# A nanobody against a Helicobacter lipooligosaccharide biosynthesis protein

An asparagine sits in a loop beside a patch of helices on the lipooligosaccharide 5G8 epitope biosynthesis-associated protein of Helicobacter. This site is the target for a ranked series of nanobody (VHH) variants. All structures here are computed rather than measured, so every effect on binding is a prediction.

Target sequence: MKYKGKYMSLGELGCYASHFCLWYRCLEYNEPIVILEDDIELEPCFWQSLDFLEEHIHTLGYVRLMHLFELVKKPTRFTGVLQIVGAVVGNGTQGYCLTPQVAMAFIKASAKWVIPVDNLMDCTYLHGISNLVLEPFAIAEKPNNSNIERFEQKFSIGMHLVRRINHLYVKYT

Starting nanobody: QLQLVESGGGLVQAGGSMRLSCAASRNDGILNMGWHRQAPGKQRELVAKIIVFLKTYADSVKGRFTISRDNTKNTVYLQMNSLKVEDTAVYYCAAQLFNEKDNYWGQGTQVTVSS

Structure prediction before any mutation:
């Protein structure tokens, strides 16, 4: 596969495959899901953020739980939800929530795997899905090796939460 | 609501081929479409399902049946080749909408395979 005149690495292809399979799992469940990479830490607000998403994700569609790099963002009508503005791609795939409708849009945009998965997800013009993020961030990266070096560990087992947020919230209070 | 209309069933000799069609009454909100069948005295079973690019088949029909979807006509097809007497059943079109757990069903079309 080739993008920007370059081929994707094996790590980038494997990352793509893992998220792609989870998007099909989202369709199989026919319910919103939260997808987390296994090299992240939960912020103290994580469960409160999931309660918010359970209420609003069908309206929001796709919401990141963090992003990489400094980005320009604008407010939305939802307090704590910002829209990432501009053409900056490659903002990571550490954690996000999506609906089955969005999962289908991402799958359809992936008819041929020609760019890294985080670039695809950031490309609103390819799939029509707004690039939204929660603030404060609900997760953070662990201080670890590069994502490529951790890929097989993260994506062979995978860590994700099903949308049963209230059930989990009660368990931890 | 969603309505599903099957066509293309009938009588065919063993070893023959047949193509079923199912038209959906709407073109939006459909998560997946597929075919199930019910032989006399048996439970309805999945035959084939399509979700975007992913096609799933019952073991008994793999290599003989092919599911396809024409998104422009909101229609799913089942191409049945190398038909066997045990393929005799009523074939039902099924579709699932986003955020709904239950399938919508067509009225069914009879397929009869004679030896």
């Amino acid at each position: 596969m080739k993008y920007k005149g370059k081929y994707m690495s094996l790590g980038e292809l494997g990352c793509y495959a893992s998220h792609f399979c989870l998007w099909y799992r989202c369709l199989e469940y026919n319910e919103p899901i939260v997808i987390l990479e296994d090299d992240i830490e939960l912020e103290p607000c994580f469960w409160q953020s999931l309660d918010f998403l359970e209420e609003h994700i069908h309206t929001l569609g796709y919401v990141r739980l963090m992003h990489l790099f400094e980005l320009v963002k604008k407010p939305t009508r939802f307090t704590g939800v910002l829209q990432i503005v501009g053409a900056v791609v490659g903002n990571g795939t550490q954690g996000y929530c999506l609906t089955p409708q969005v999962a289908m849009a991402f799958i359809k945009a992936s008819a041929k795997w020609v760019i890294p998965v985080d670039n695809l997800m950031d490309c609103t013009y390819l799939h029509g899905i707004s690039n939204l993020v929660l603030e404060p961030f609900a997760i953070a990266e662990k201080p670890n090796n590069s994502n490529i070096e951790r890929f097989e560990q993260k994506f062979s087992i995978g860590m994700h939460l099903v949308r049963r947020i209230n059930h989990l919230y009660v368990k931890y209070t | 609501q969603l309505q599903l209309v099957e066509s293309g069933g009938g009588l065919v000799q063993a070893g023959g081929s047949m193509r079923l069609s199912c038209a959906a009454s709407r073109n939006d909100g459909i998560l997946n479409m597929g075919w199930h069948r019910q032989a006399p005295g048996k439970q309805r079973e999945l035959v084939a399902k399509i979700i975007v690019f992913l096609k799933t088949y019952a073991d008994s029909v793999k290599g003989r049946f092919t599911i396809s979807r024409d998104n422009t006509k909101n229609t799913v097809y089942l191409q049945m080749n190398s038909l066997k007497v045990e393929d005799t059943a009523v074939y039902y079109c099924a579709a699932q909408l986003f955020n709904e757990k239950d399938n919508y069903w067509g009225q069914g079309t009879q397929v009869t395979v004679s030896s």

Numbering is sequential along each chain and follows no antibody scheme. The asparagine is target N30, which hydrogen-bonds to the binder's CDR3 backbone at L97, N99 and E100. Nearby, binder F98 rests on target P100, Q101 and M104, and binder K101 forms a salt bridge with target E31. CDR1 contributes L31, while CDR2 residues 51 to 54 cover a largely hydrophobic surface that includes target Y24, L27, M104 and I107.

Every swap is in the binder. Each trial is built on and compared with the current lead, initially the starting nanobody.

## Trial 1: G29D+L54F

G29D+L54F is worth a look, because it is predicted to leave binding about where it was. Position 29 in CDR1 has no steady partner before or after. At 54, the phenylalanine ring keeps leucine's contact with target Y24 and also reaches F20. However, binder F53 loses its backbone hydrogen bond to target Y24 and its contact with A111, so gains and losses may cancel. Neither swap is kept.

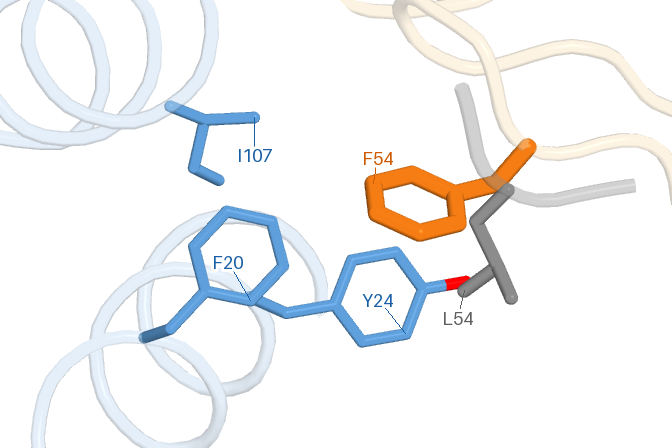
L54F beside target F20, Y24 and I107, with the old side chain gray, the new one orange and target residues blue. Dashes in these pictures mark polar contacts in a single prediction; the discussion ignores those that don't recur across predictions.

## Trial 2: I30M+V52Y+L97S

When it comes to I30M+V52Y+L97S, predicted binding gets far worse, and the variant cannot be placed reliably on the target. In the current lead, V52 fits against target M104 and I107, where tyrosine may be too bulky. Binder I30 only grazes M104 and L97 bonds through its backbone, but either swap could share the blame.

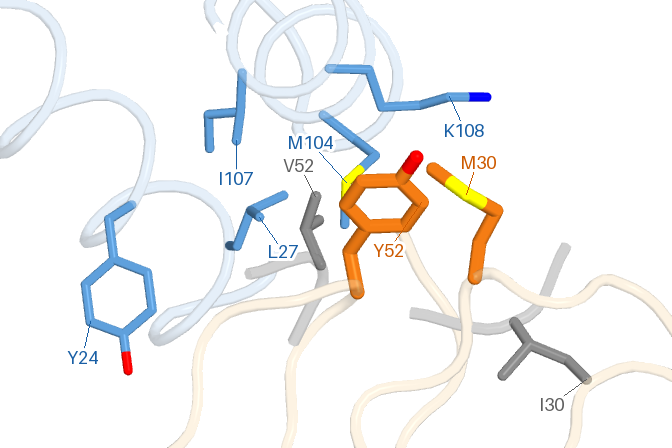
V52Y and I30M near target Y24, L27, M104, I107 and K108.

## Trial 3: L31K

L31K renders the modeled binder far less sticky toward the target. Leucine lies against target L27 and N30, whereas the lysine variant yields no trustworthy complex. A long, charged side chain is probably hard to accommodate here, since lysine pays heavily for losing its surrounding water. The starting nanobody remains the current lead.

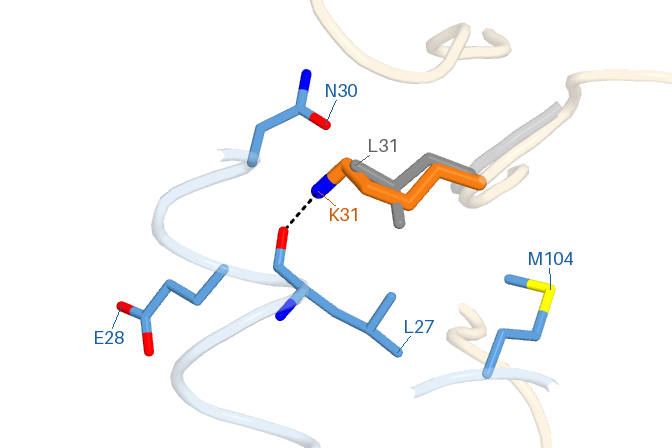
L31K among target L27, E28, N30 and M104.

## Trial 4: I30G+L97D

The predicted outcome of I30G+L97D for engagement of the target is a large loss. No dependable bound structure emerges. Aspartate could in principle keep the backbone bond from position 97 to target N30, so the cause may be indirect: removing hydrophobic side chains could loosen CDR1 and CDR3. Both swaps are dropped.

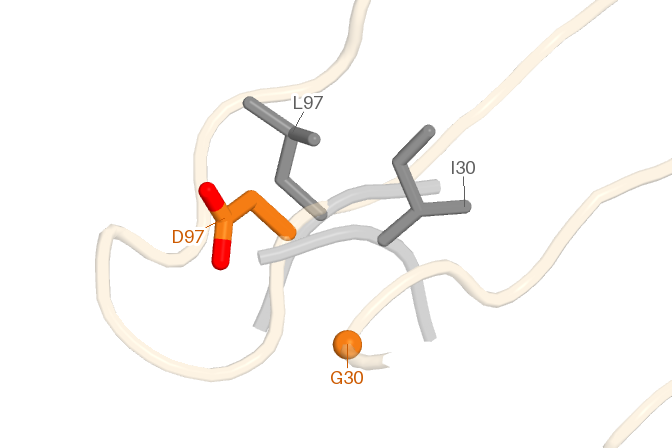
L97D and I30G, with no target residue near enough to be drawn.

## Trial 5: F53E+L54F+K55P

F53E+L54F+K55P merits attention, because it is predicted to improve binding. Glutamate at 53 gives up the backbone bond to target Y24 and the packing against I107, K108 and A111. Binder F54 adds target F20, binder N99 gains packing against target H58, and position 55 stays out of steady contact.

These contacts do not readily explain the gain. Proline may stiffen CDR2, but no swap is isolated. The variant becomes the current lead.

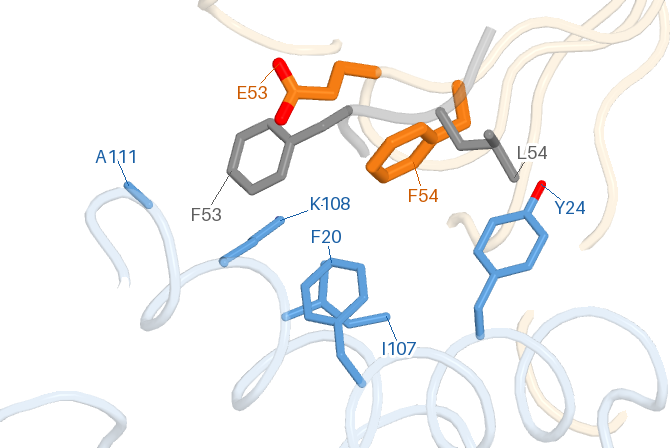
F53E and L54F with target F20, Y24, I107, K108 and A111.

## Trial 6: E53F+Q96K

With E53F+Q96K, computed binding gets worse. The restored phenylalanine again meets target I107 and K108, while CDR3 position 96 only brushes target N30 as either residue. The contacts offer no clear cause, although both swaps make the binder more positive. Neither is retained.

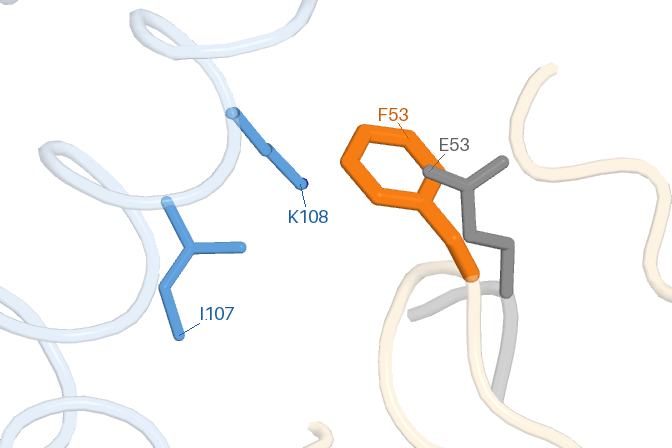
E53F next to target I107 and K108.

## Trial 7: D28T+G29D+E53F

D28T+G29D+E53F leaves the modeled binder about as sticky as the current lead, which stays in place. The CDR1 positions make no lasting target contact, and F53 regains target I107 and K108. That packing again brings no evident benefit. The comparison also casts suspicion on Q96K in the previous trial, without proving it responsible.

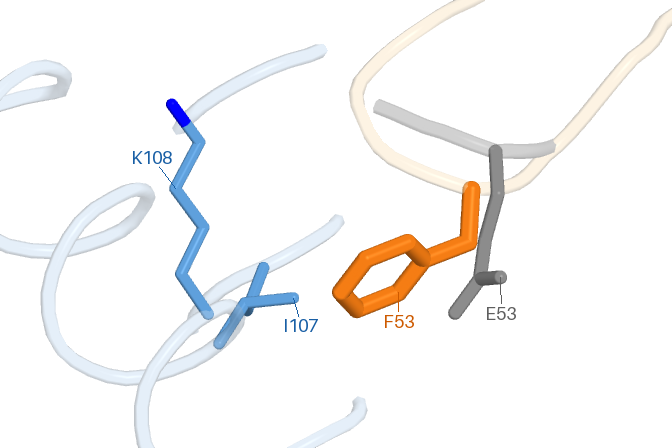
E53F shown with target I107 and K108.

## Trial 8: F54P+E100R

For F54P+E100R, the expected outcome is a large loss of engagement, with no credible bound arrangement. Proline removes the ring that covers target F20 and Y24 and, next to binder P55, may distort CDR2. Arginine reverses the charge at a position whose backbone bonds to target N30. Either could be harmful, and both are discarded.

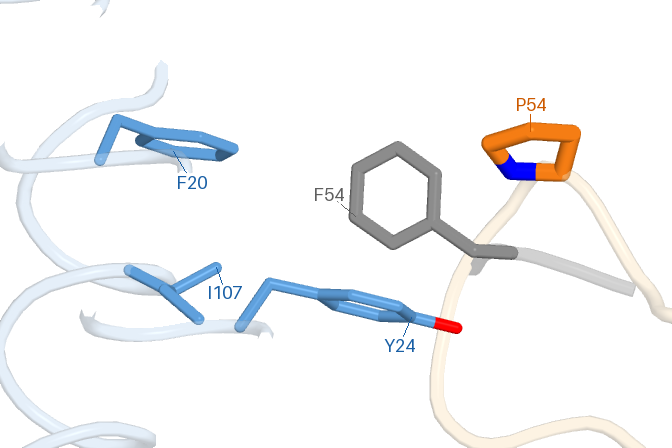
F54P laid onto the earlier design's pose, near target F20, Y24 and I107.

## Trial 9: L31N

L31N is worth a look, because it improves predicted binding. Asparagine preserves leucine's packing against target L27 and N30, and adds hydrogen bonds to N30 and the backbone of L27. Elsewhere, binder I51 now reaches target E28, and binder N99 reaches target P100.

The amide is close to leucine in size, so it plausibly fills the same space while satisfying polar groups that a hydrocarbon cannot. Unlike lysine, it brings no extra length or charge. L31N joins the current lead.

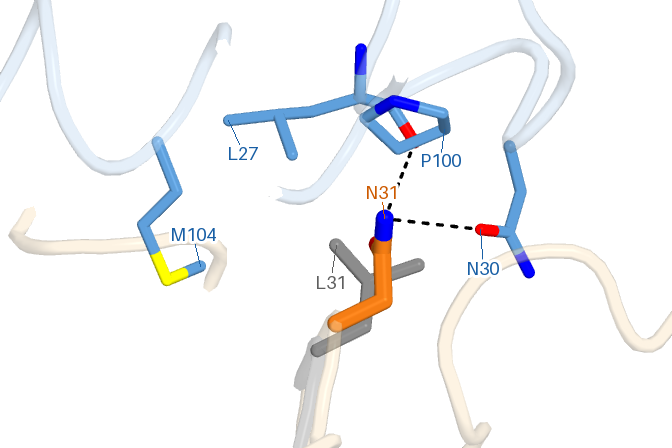
L31N amid target L27, N30, P100 and M104.

## Trial 10: N31R+I51V+F98Y

When it comes to N31R+I51V+F98Y, modeled binding gets far worse, and no reliable complex is found. Arginine replaces the compact amide beside target L27 and N30, echoing the earlier lysine. Valine also shortens the side chain facing target Y24, L27 and E28, and tyrosine adds a hydroxyl near target P100, Q101 and M104. The effects cannot be separated, and none of the swaps is kept.

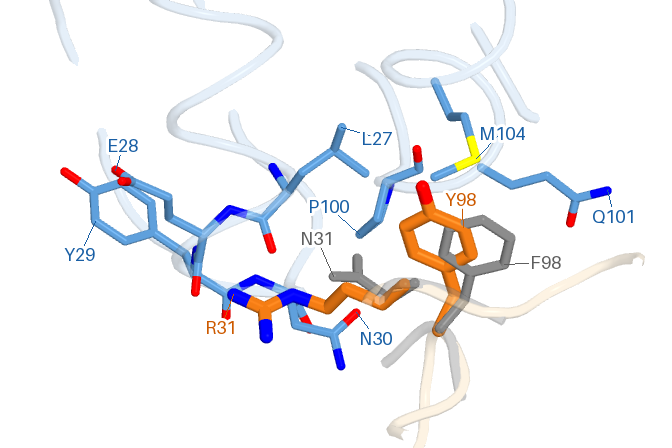
N31R and F98Y laid onto the earlier design's pose, with target residues including L27, N30, P100 and M104.

## Trial 11: N31L+N32T+N103L

N31L+N32T+N103L is predicted to make the binder far less sticky. Leucine still touches target L27 and N30 but forfeits the hydrogen bonds, and the added packing against target E28 and P100 disappears. Binder positions 32 and 103 have no steady target partner, so any further harm from them may come through loop shape. The current lead stands.

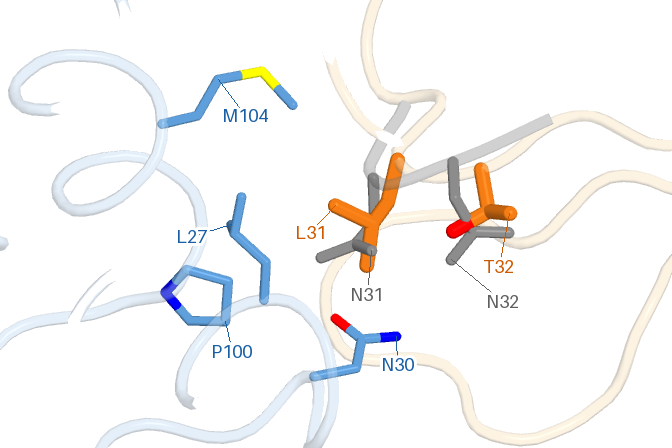
N31L and N32T with target L27, N30, P100 and M104.

## Trial 12: N31L+I51L+N99G

The computed outcome of N31L+I51L+N99G is a loss of engagement. Position 31 again surrenders its hydrogen bonds, and L51 misses target E28. Glycine at 99 keeps the backbone bond to target N30 but has no side chain to offer H58 or P100. Each loss may contribute, and the variant is set aside.

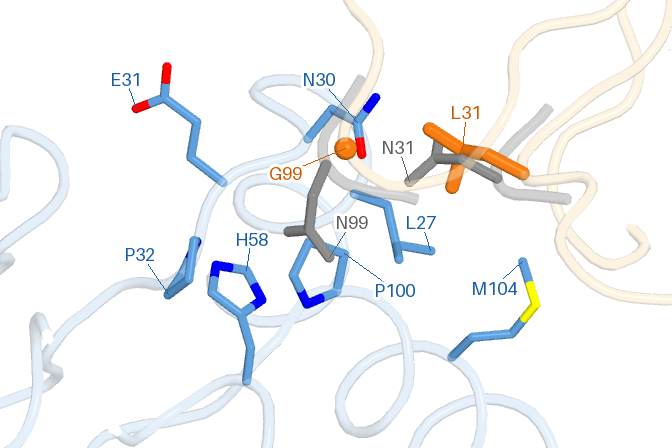
N31L and N99G with target residues including L27, N30, H58 and P100.

## Trial 13: N31W+Q96N+F98L

N31W+Q96N+F98L merits attention, because it is predicted to impair binding severely. With no convincing complex, explanations rest on the current lead's contacts. Tryptophan may crowd target L27 and N30, and leucine lacks the broad ring that F98 lays on target P100, Q101 and M104. Binder Q96 makes only glancing contact. Nothing is carried forward.

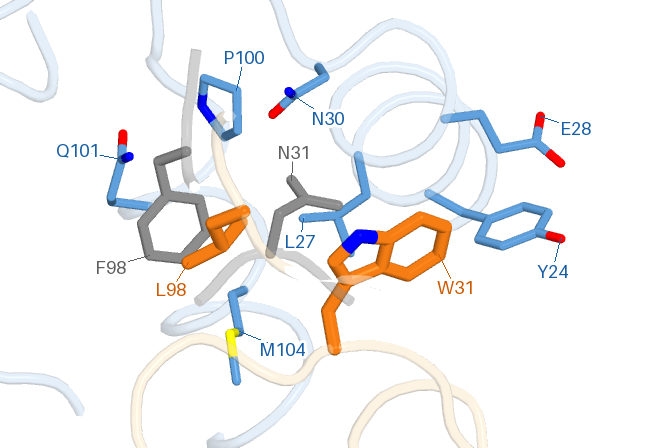
F98L and N31W near target L27, N30, P100, Q101 and M104.

## Trial 14: I51L+K101E

With I51L+K101E, expected binding gets far worse, and the binder's placement becomes uncertain. Leucine shifts the branch point of the side chain facing target Y24, L27 and E28, yet it allows a bound structure in trial 12. K101 only skims target E31 in the current lead, but glutamate there could be repelled by that acid. Both swaps are dropped.

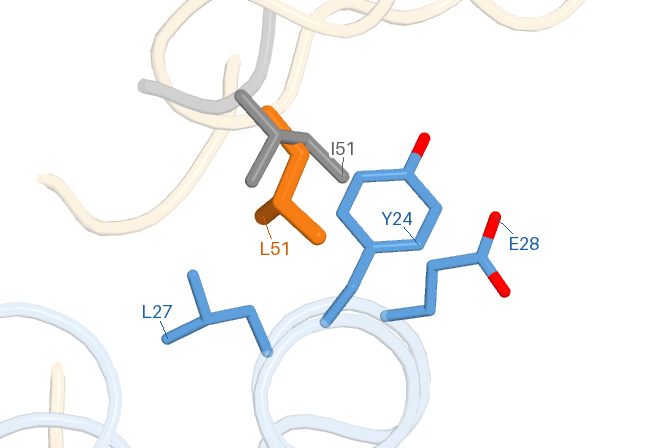
I51L beside target Y24, L27 and E28.

## Trial 15: L97Y+E100V

L97Y+E100V renders the modeled binder neither noticeably more nor less sticky. Both positions keep their backbone hydrogen bonds to target N30, which probably explains why such different side chains are tolerated. That freedom may have limits, since serine or aspartate at 97 and arginine at 100 appear in much poorer variants. The current lead is unchanged.

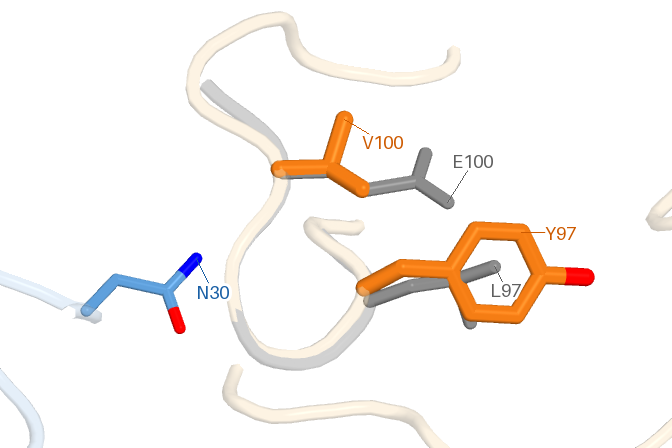
L97Y and E100V with target N30.

## Trial 16: F54L+N99Y

The predicted outcome of F54L+N99Y for engagement of the target is an improvement. Tyrosine retains the backbone bond to target N30, the hydrogen bond to H58 and the packing against H58 and P100. It also extends to target P32 and Q101, hydrogen-bonding to the latter. Leucine at 54 releases target F20 but holds Y24, which binder V52 now touches too.

A ring with a polar tip suits this mix of prolines and polar side chains, making Y99 a plausible source of the gain, though it is not tested alone. Both swaps enter the current lead.

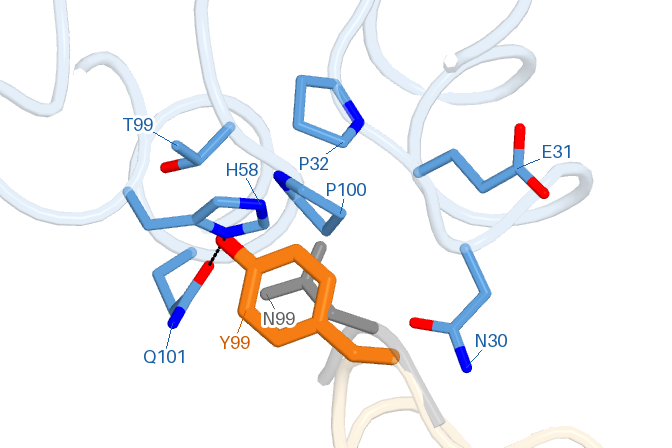
N99Y among target N30, P32, H58, P100 and Q101.

## Trial 17: F98I+K101R

F98I+K101R is worth a look, because it impairs predicted binding. Isoleucine still meets target P100 and Q101 but falls short of M104. Arginine keeps the positive charge yet loses lysine's salt bridge to target E31. Swaps within a chemical class can thus still change the fit, and neither is kept.

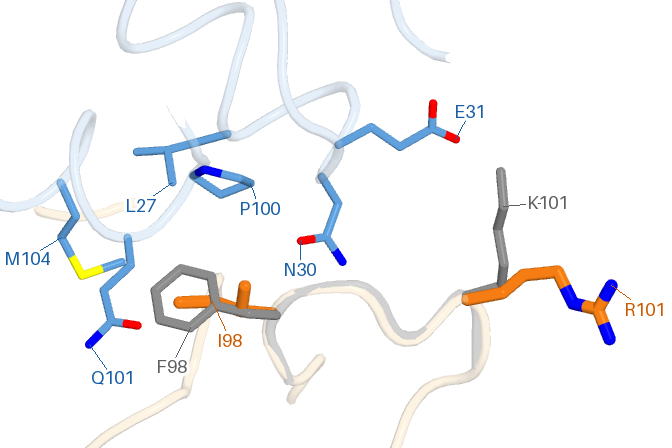
F98I and K101R with target residues including E31, P100, Q101 and M104.

## The resulting design

The best design overall comes from trial 16, and its predicted binding is far better than the starting nanobody's, with a confidently modeled interface. It carries L31N+F53E+K55P+N99Y, position 54 having returned to leucine.

Final sequence: QLQLVESGGGLVQAGGSMRLSCAASRNDGINNMGWHRQAPGKQRELVAKIIVELPTYADSVKGRFTISRDNTKNTVYLQMNSLKVEDTAVYYCAAQLFYEKDNYWGQGTQVTVSS

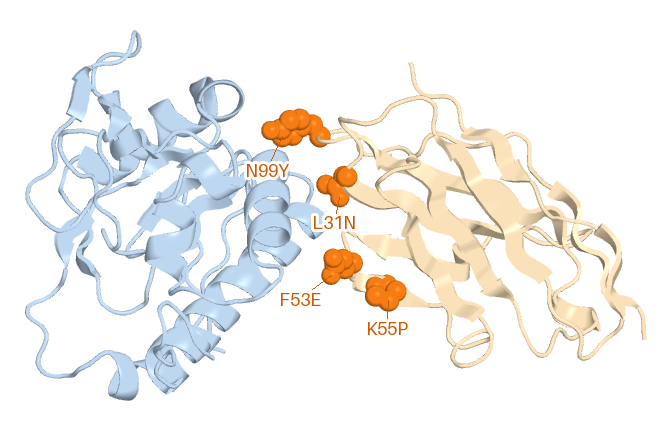
The whole final complex, with the target pale blue, the binder pale orange and side chains that differ from the start as orange spheres.

## What this target wants

The predictions favor a binder that surrounds target N30 with hydrogen bonds, from the CDR3 backbone at 97, 99 and 100 and from a compact, neutral asparagine at 31. That asparagine is the only improvement isolated by a single swap. CDR3 fares best with phenylalanine at 98 reaching target M104, tyrosine at 99 spanning target P32, H58, P100 and Q101, and lysine at 101 opposite target E31.

In CDR2, the models favor moderately sized hydrophobic residues, I51, V52 and L54, over target Y24, L27, M104 and I107. Position 54 also accepts phenylalanine, and position 53 need not touch the target.

The clearest thing to avoid is lysine at binder position 31. On the weaker evidence of combined swaps, the predictions also disfavor arginine or tryptophan there, a bulky ring at 52, proline at 54, small polar residues at 97, aliphatic replacements at 98 and an acid at 101.